# Editing a minibinder against a stress-response A/B barrel protein

The target is a stress-response A/B barrel domain-containing protein.

Target sequence: MAARGITRVTLFKVPKEGDQKTFLDFYGKMKSKALKDGKPYILSVEAGLPFEDKRAQGYTVSVITKFASKADFDYYDTECAAHAELKEFAKTAHEGVMMVFFENALA

Starting binder sequence: SRYYYYYYRDQFQRMQRMVNFLARDRPELTEEEKRKLRRAQFLLRQFERALASGRASEAELAAAHARVDKTLDAFLYLI

A model of the two together, with the target as the first chain:
């Protein structure tokens, strides 16, 4: 059985619109900038600003990132230099984060 | 002019929001992380006092900011 892919869903509460745009810029470059052993490894990145809706609970940036394996997810989570640059920016640009990651149970 | 005061006031407000988020009930934080959060809260109060005094130099505000910034590194894994 091949390694199973991981989907990462991340939501941020980002109060300043300029910072929201900067988050989208980081994510727009993430697939190409993120390298593991010198090679791109992220399967896809989708990001957007949620439409206004009470159920969004104040989240203002939404991101879906997909990986080929748990090992690639772990690398993104703790080792990836491109992701580390985003984390440094986000440190003072957001006031709340929720992250879940999973294998697609419907496959 | 005191343009650096406006910059550090904005940085303080951003850091305050992050520290307030971390300070909400988070039973998943380790005891070490809780100690670091209390340290961050203390340092943030010192930064606020420096801003409010009206007497802090740019270097003093930069140092206060850097101390808070360094303590927040422990929480980057949440991102």
């Amino acid at each position: 059985m091949a390694a199973r892919g991981i989907t990462r869903v991340t939501l941020f509460k980002v109060p300043k619109e300029g910072d929201q745009k900067t988050f989208l810029d980081f994510y727009g470059k993430m697939k190409s900038k993120a390298l593991k052993d010198g090679k791109p490894y992220i399967l896809s990145v989708e990001a957007g600003l949620p439409f206004e809706d009470k159920r969004a609970q104040g989240y203002t940036v939404s991101v879906i990132t997909k990986f080929a394996s748990k090992a690639d997810f772990d690398y993104y989570d703790t080792e990836c230099a491109a992701h580390a640059e985003l984390k440094e920016f986000a440190k003072t640009a957001h006031e709340g984060v929720m992250m879940v990651f999973f294998e697609n149970a419907l496959a | 002019s005191r343009y650096y005061y406006y910059y550090y006031r904005d940085q303080f407000q951003r850091m305050q929001r992050m520290v307030n988020f971390l300070a909400r009930d988070r039973p998943e934080l380790t005891e070490e992380e809780k100690r670091k959060l209390r340290r961050a809260q203390f340092l943030l109060r010192q930064f606020e006092r420096a801003l409010a005094s009206g007497r802090a130099s740019e270097a003093e505000l930069a140092a206060a900011h850097a101390r808070v910034d360094k303590t927040l590194d422990a929480f980057l894994y949440l991102i």

All structures and binding effects described here are computed predictions, not laboratory measurements.

## Step 1. M18F/F21Y/D25Q

The starting binder is the first template, the design on which edits are made. In its helix 1, M18 rests on target H94, F21 covers target E95, G96 and V97, and D25 makes no lasting contact.

Predicted binding is essentially unchanged, so the template stays. F18 adds target K91, Y21 gives up V97, and binder R24 gains a hydrogen bond to the backbone of target E95 while binder R17 loses its salt bridge to that residue. These shifts may offset one another.

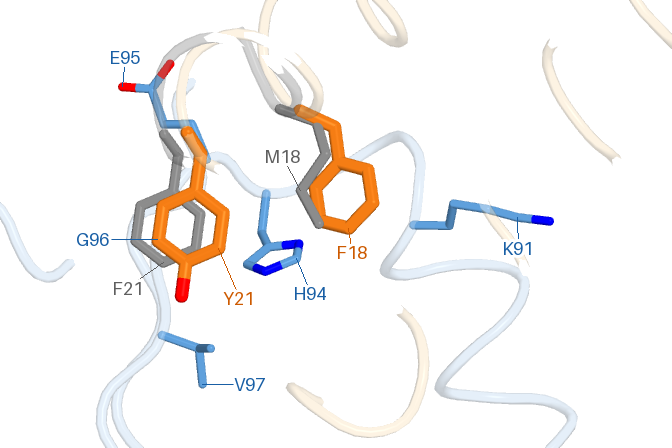
F21Y and M18F beside target K91, H94, E95, G96 and V97, with old side chains gray, new ones orange and target residues blue. In every panel, a dashed line is a polar contact in that particular model; only those that persist from model to model count as bonds in the text.

## Step 2. D10F/R17V/L76D

In helix 1, binder D10 forms a salt bridge with target K16, while R17 touches target P15 and pairs with E95. In helix 3, L76 lies against target K87 and K91.

The predicted loss is large, and the edits are dropped. No reliable bound arrangement emerges. Removing charge pairs and a leucine that covers the lysines' hydrocarbon stems could both contribute.

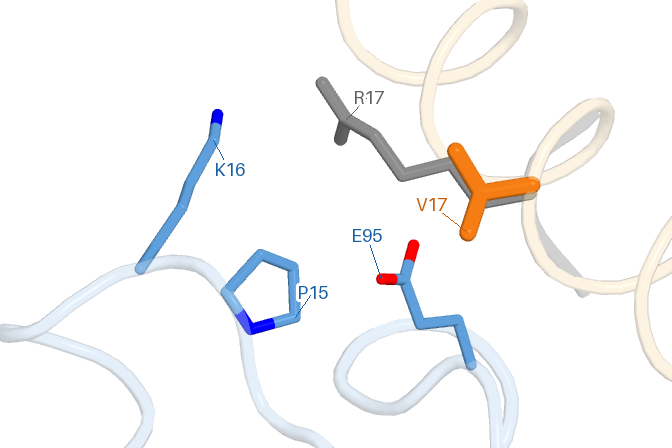
R17V overlaid on the template's pose, near target P15, K16 and E95.

## Step 3. R17K/D69G/L76R

Binder R17 lies by target P15, K16 and E95. On helix 3, D69 pairs with target K91, and L76 leans on K87 and K91.

This combination is predicted to weaken binding greatly and is discarded. The binder cannot be placed with confidence. Arginine may be repelled by the lysines, while glycine removes a charge and tends to destabilize helices.

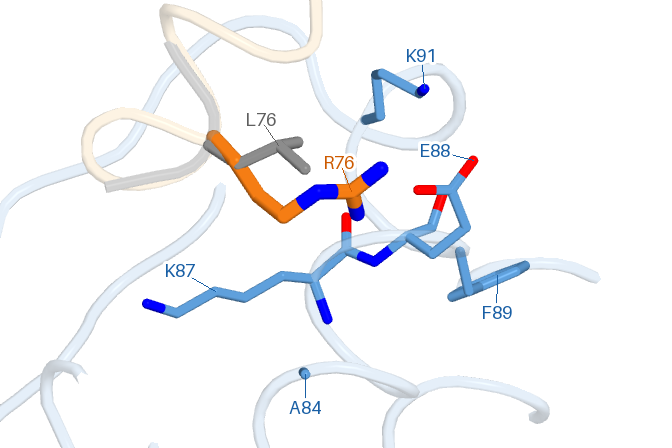
L76R superimposed on the template's pose, near target K87, E88 and K91.

## Step 4. R17P/F21W/D69Q

Binder R17 and F21 both touch target E95, at the start of a strand, and D69 pairs with target K91.

Predicted binding is reduced, so the template is retained. The variant's contacts are uncertain. Proline may disrupt helix 1, though the bulkier ring and lost charge could also matter.

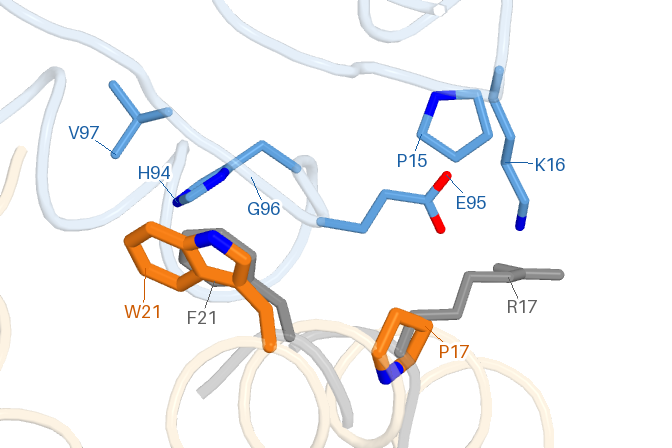
F21W and R17P with target P15, K16 and H94 through V97.

## Step 5. R14Y/M18I/L78Y

Binder R14, in helix 1, forms a salt bridge with target D19 and a hydrogen bond to the T92 backbone. M18 meets target H94, and L78, in helix 3, only grazes target V97.

The edits are expected to hurt badly and are not kept. No dependable pose is found. Tyrosine cannot reproduce arginine's charge pairing, which is one possible cause.

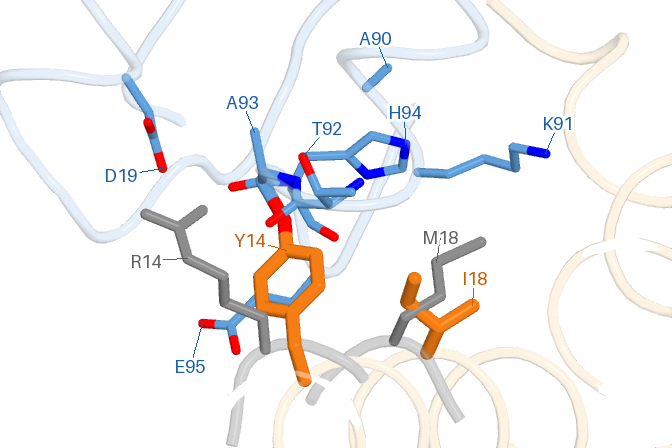
R14Y and M18I with target D19, T92, H94 and their neighbors.

## Step 6. F21Y

Only binder F21 changes, adding a hydroxyl to the ring that lies across target E95, G96 and V97.

Predicted binding is improved, and this variant becomes the template. Y21 keeps E95 and G96, while binder M15 loses contact with target T92 and binder R17 with target E95. These contacts do not explain the gain, although a hydroxyl may suit the strand's polar backbone. The comparison suggests that M18F, D25Q or both cancel this benefit in step 1.

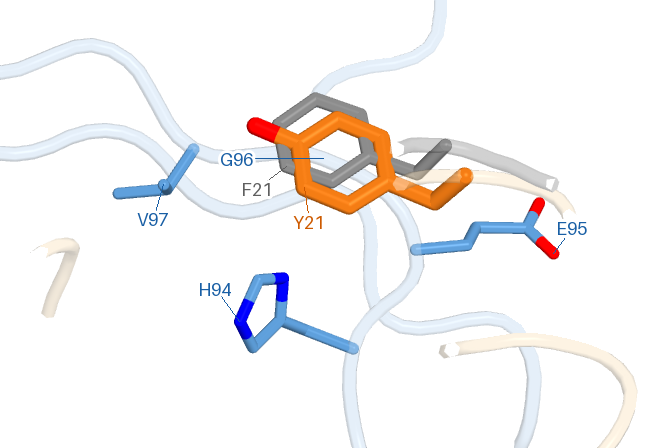
F21Y beside target H94, E95, G96 and V97.

## Step 7. M18Y/Y21I/L78H

Binder M18 touches target H94, Y21 covers target E95 and G96, and L78 brushes target V97.

A large predicted loss leaves the template in place. The bound position is unresolved. Branched isoleucine may cover the strand less well than a flat ring, but its effect cannot be separated from the others.

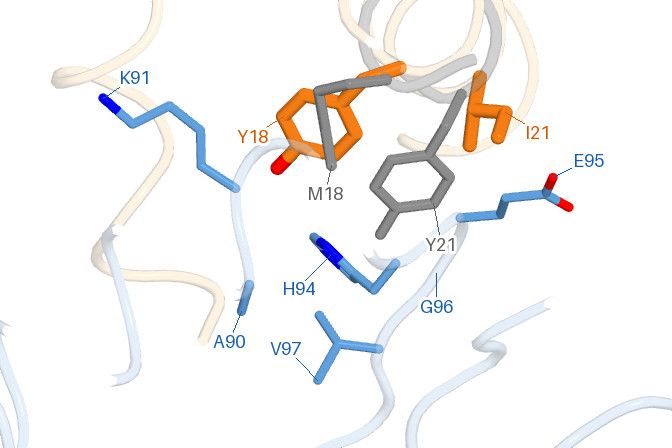
Y21I and M18Y with target A90, K91 and H94 through V97.

## Step 8. D69A

Binder D69 forms a salt bridge with target K91 while sitting near the like charge of target E88.

This edit alone is predicted to weaken binding sharply and is rejected. No confident complex results. Pairing with K91 probably outweighs any repulsion from E88 and helps anchor helix 3.

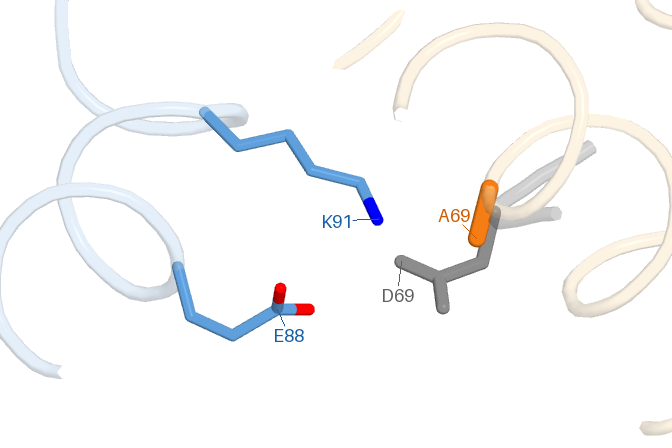
D69A beside target E88 and K91.

## Step 9. Y6D/R35E/L51V

Binder Y6 lies in helix 1, and R35 and L51 in helix 2. None touches the target consistently.

The result is a predicted gain, and all three edits enter the template. The new residues also lack steady contacts, though binder M15 again meets target T92. The added negative charge may suit a lysine-rich site, or the helices may settle differently; no single edit can be credited.

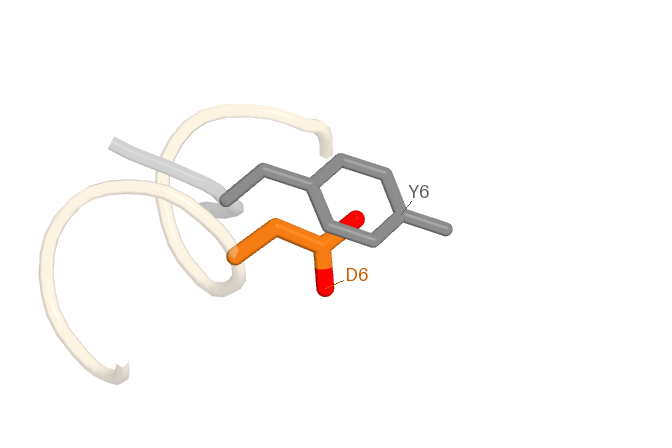
Y6D, with no target residue close enough to draw.

## Step 10. D6Y/Y21F

Both edits restore starting residues. Binder D6 has no steady partner, while Y21 in this template touches target H94, E95 and G96 and hydrogen-bonds to the V97 backbone.

Predicted binding is greatly reduced, so D6 and Y21 stay. F21 covers E95 through V97 without that hydrogen bond, Y6 finds no partner, and binder R17 regains target E95. Losing the hydroxyl plausibly contributes, consistent with step 6, but position 6 may share responsibility.

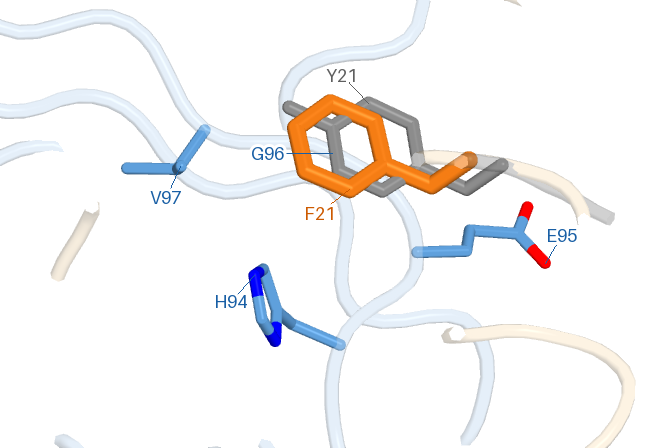
Y21F against target H94, E95, G96 and V97.

## Step 11. R14N/L72Y/L78I

Binder R14 links target D19 and T92. In helix 3, L72 rests on target K91 and L78 scarcely reaches V97.

The set is expected to reduce affinity greatly and is set aside. Its placement is unreliable. Asparagine lacks arginine's reach and charge, and tyrosine might crowd K91.

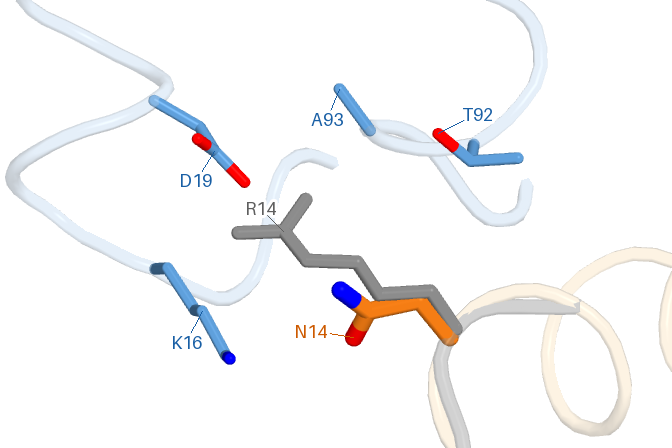
R14N laid onto the template's pose, with target K16, D19, T92 and A93.

## Step 12. R17A/Y21V

Binder R17 now merely sits near the like charge of target K16, whereas Y21 engages target H94 through V97.

The predicted loss is large, and neither edit is kept. A17 and V21 both touch target E95, and binder M18 adds target K91, but position 21 loses H94, G96 and V97. Valine is probably too small to span this surface, though R17A may contribute.

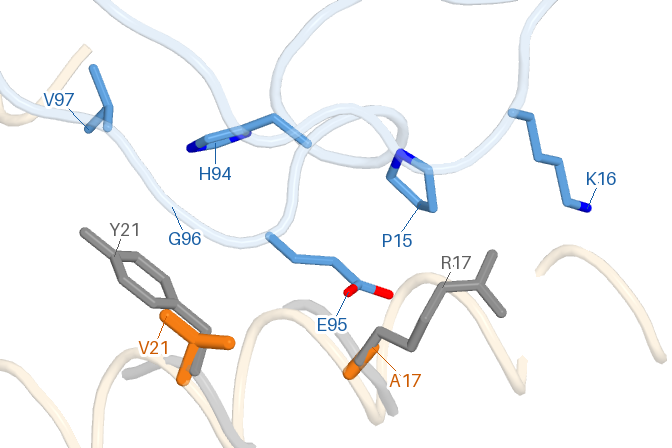
Y21V and R17A with target P15, K16 and H94 through V97.

## Step 13. M18Q

Binder M18, which lies against target H94, becomes a polar residue of similar length.

The edit is expected to hurt, so methionine remains. Q18 hydrogen-bonds to H94, while binder M15 loses target T92. The new bond apparently fails to repay the lost nonpolar packing and the cost of stripping water from an amide.

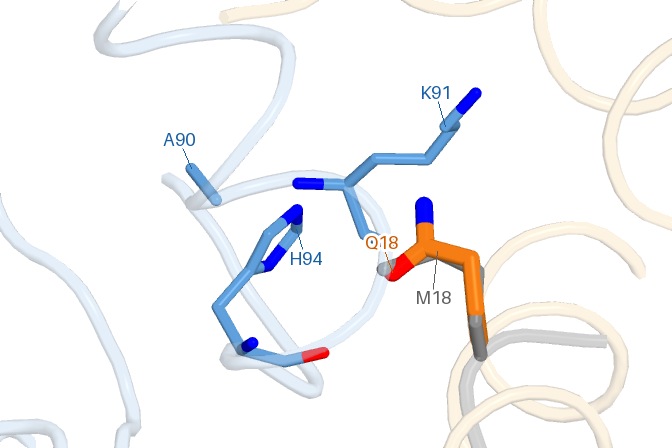
M18Q beside target A90, K91 and H94.

## Step 14. D69Q/I79E

Binder D69 holds target K91 through a salt bridge and a backbone hydrogen bond. I79, in the terminal loop, nestles among target F12, K87, A90 and H94 and makes a backbone hydrogen bond with target R8.

Predicted binding falls steeply, and the template stands. No trustworthy pose remains. Step 8 suggests that neutralizing D69 could suffice, and a carboxylate in the largely nonpolar recess is probably costly too.

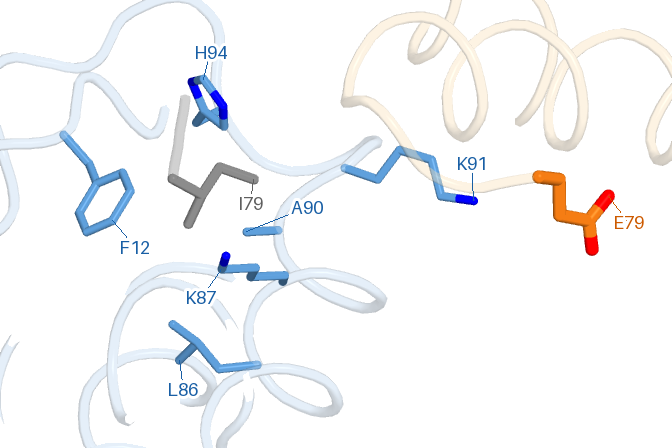
I79E overlaid on the template's pose, among target F12, L86, K87, A90, K91 and H94.

## Step 15. Q13E/E28D

Binder Q13, in helix 1, and E28, in the following loop, have no persistent target contacts.

The pair is predicted to strengthen binding and joins the template. Neither new residue gains a partner, and binder Y21 loses its hydrogen bond to target V97, so the contacts leave the gain unexplained. As in step 9, the binder becomes more negative, which may help at long range.

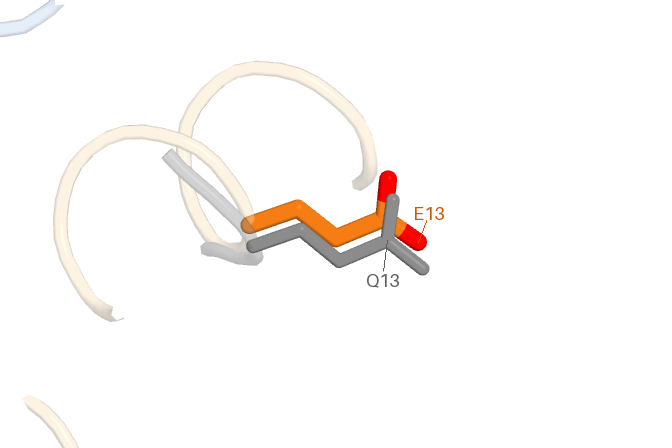
Q13E, with no target residue near enough to show.

## Step 16. Y21T/D73E

Binder Y21 covers target H94, E95 and G96. D73, in helix 3, pairs with target K91 near E88.

A large predicted loss rules these edits out. T21 retains only E95, E73 has no stable contact, and binder M18 shifts from target H94 to K91. Threonine seems too small, like valine, and the longer acid may misplace its charge.

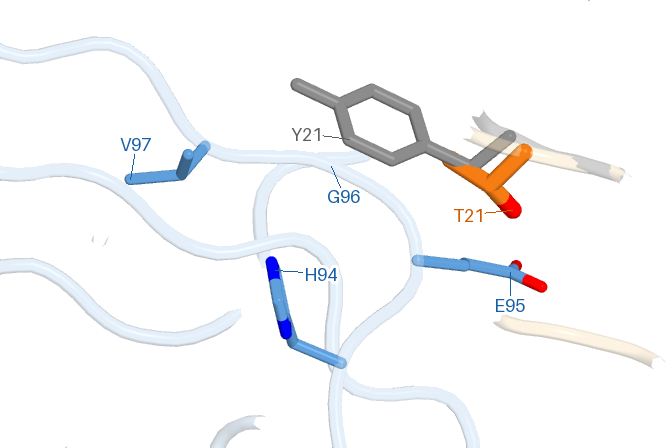
Y21T next to target H94, E95, G96 and V97.

## Step 17. D10W/M18L

Binder D10 pairs with target K16, and M18 rests against target H94.

These edits are expected to reduce affinity and are not adopted. W10 finds no steady partner, and L18 touches target K91 instead of H94. Binder Y21 also loses H94 but regains its hydrogen bond to target V97. The missing salt bridge, the uncovered histidine or both may be responsible.

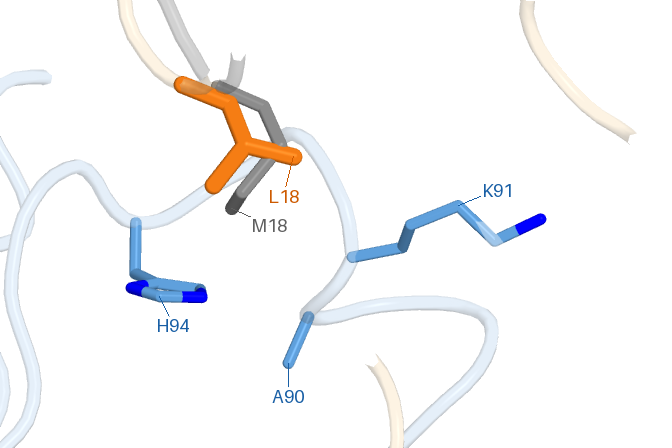
M18L beside target A90, K91 and H94.

## Step 18. R14L

Binder R14 pairs with target D19 and hydrogen-bonds to the T92 backbone, despite lying near positively charged target K16.

Predicted binding is sharply reduced, and arginine is retained. L14 touches K16 and T92 but makes neither polar bond. Binder R17 recovers its salt bridge with target E95, while Y21 loses target H94. Nonpolar contact seems unable to replace arginine's polar interactions, which also fits steps 5 and 11.

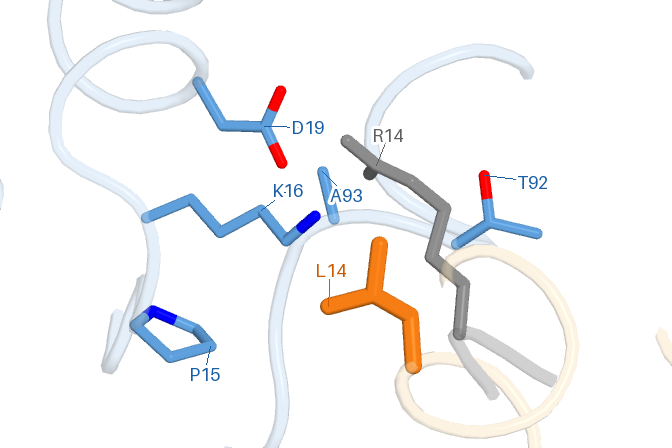
R14L with target P15, K16, D19, T92 and A93.

## What this target wants from a binder

The best design is the template from step 15. It carries Y6D/Q13E/F21Y/E28D/R35E/L51V, with a confidently modelled interface and a large predicted gain over the start.

Final sequence: SRYYYDYYRDQFERMQRMVNYLARDRPDLTEEEKEKLRRAQFLLRQFERAVASGRASEAELAAAHARVDKTLDAFLYLI

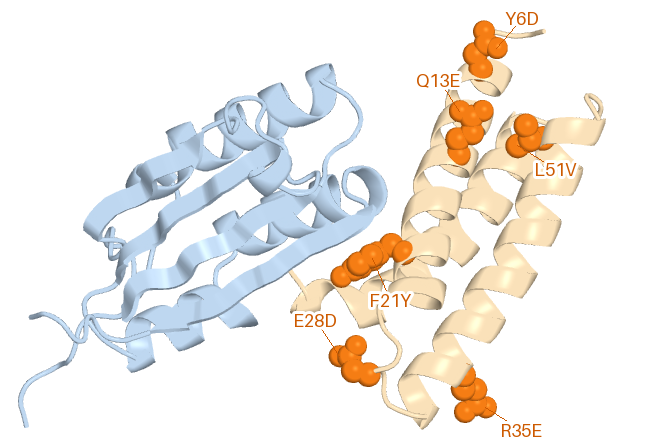
The final complex, with the target pale blue, the binder pale orange and side chains that differ from the start as orange spheres.

On binder helix 1, the predictions favor arginine at 14 to reach target D19 and T92, methionine at 18 against target H94, and tyrosine at 21 across target H94, E95 and G96. The tyrosine's hydrogen bond to target V97 appears dispensable. Binder D10 and M15 add contacts with target K16 and T92, respectively.

On helix 3, they favor aspartate at 69 to pair with target K91. Binder D73, L72 and L76 surround the same lysine, and terminal I79 fills the recess by target F12. An acid at 73 and nonpolar side chains at the other three seem preferable, although those positions change only in combinations. Away from the interface, extra negative charge accompanies predicted gains, for uncertain reasons.

The predictions disfavor removing the charge at binder position 14 or 69 and placing a polar amide at 18. On the less direct evidence of combined edits, they also disfavor small branched residues at 21, proline within helix 1, and charged side chains at 76 or 79.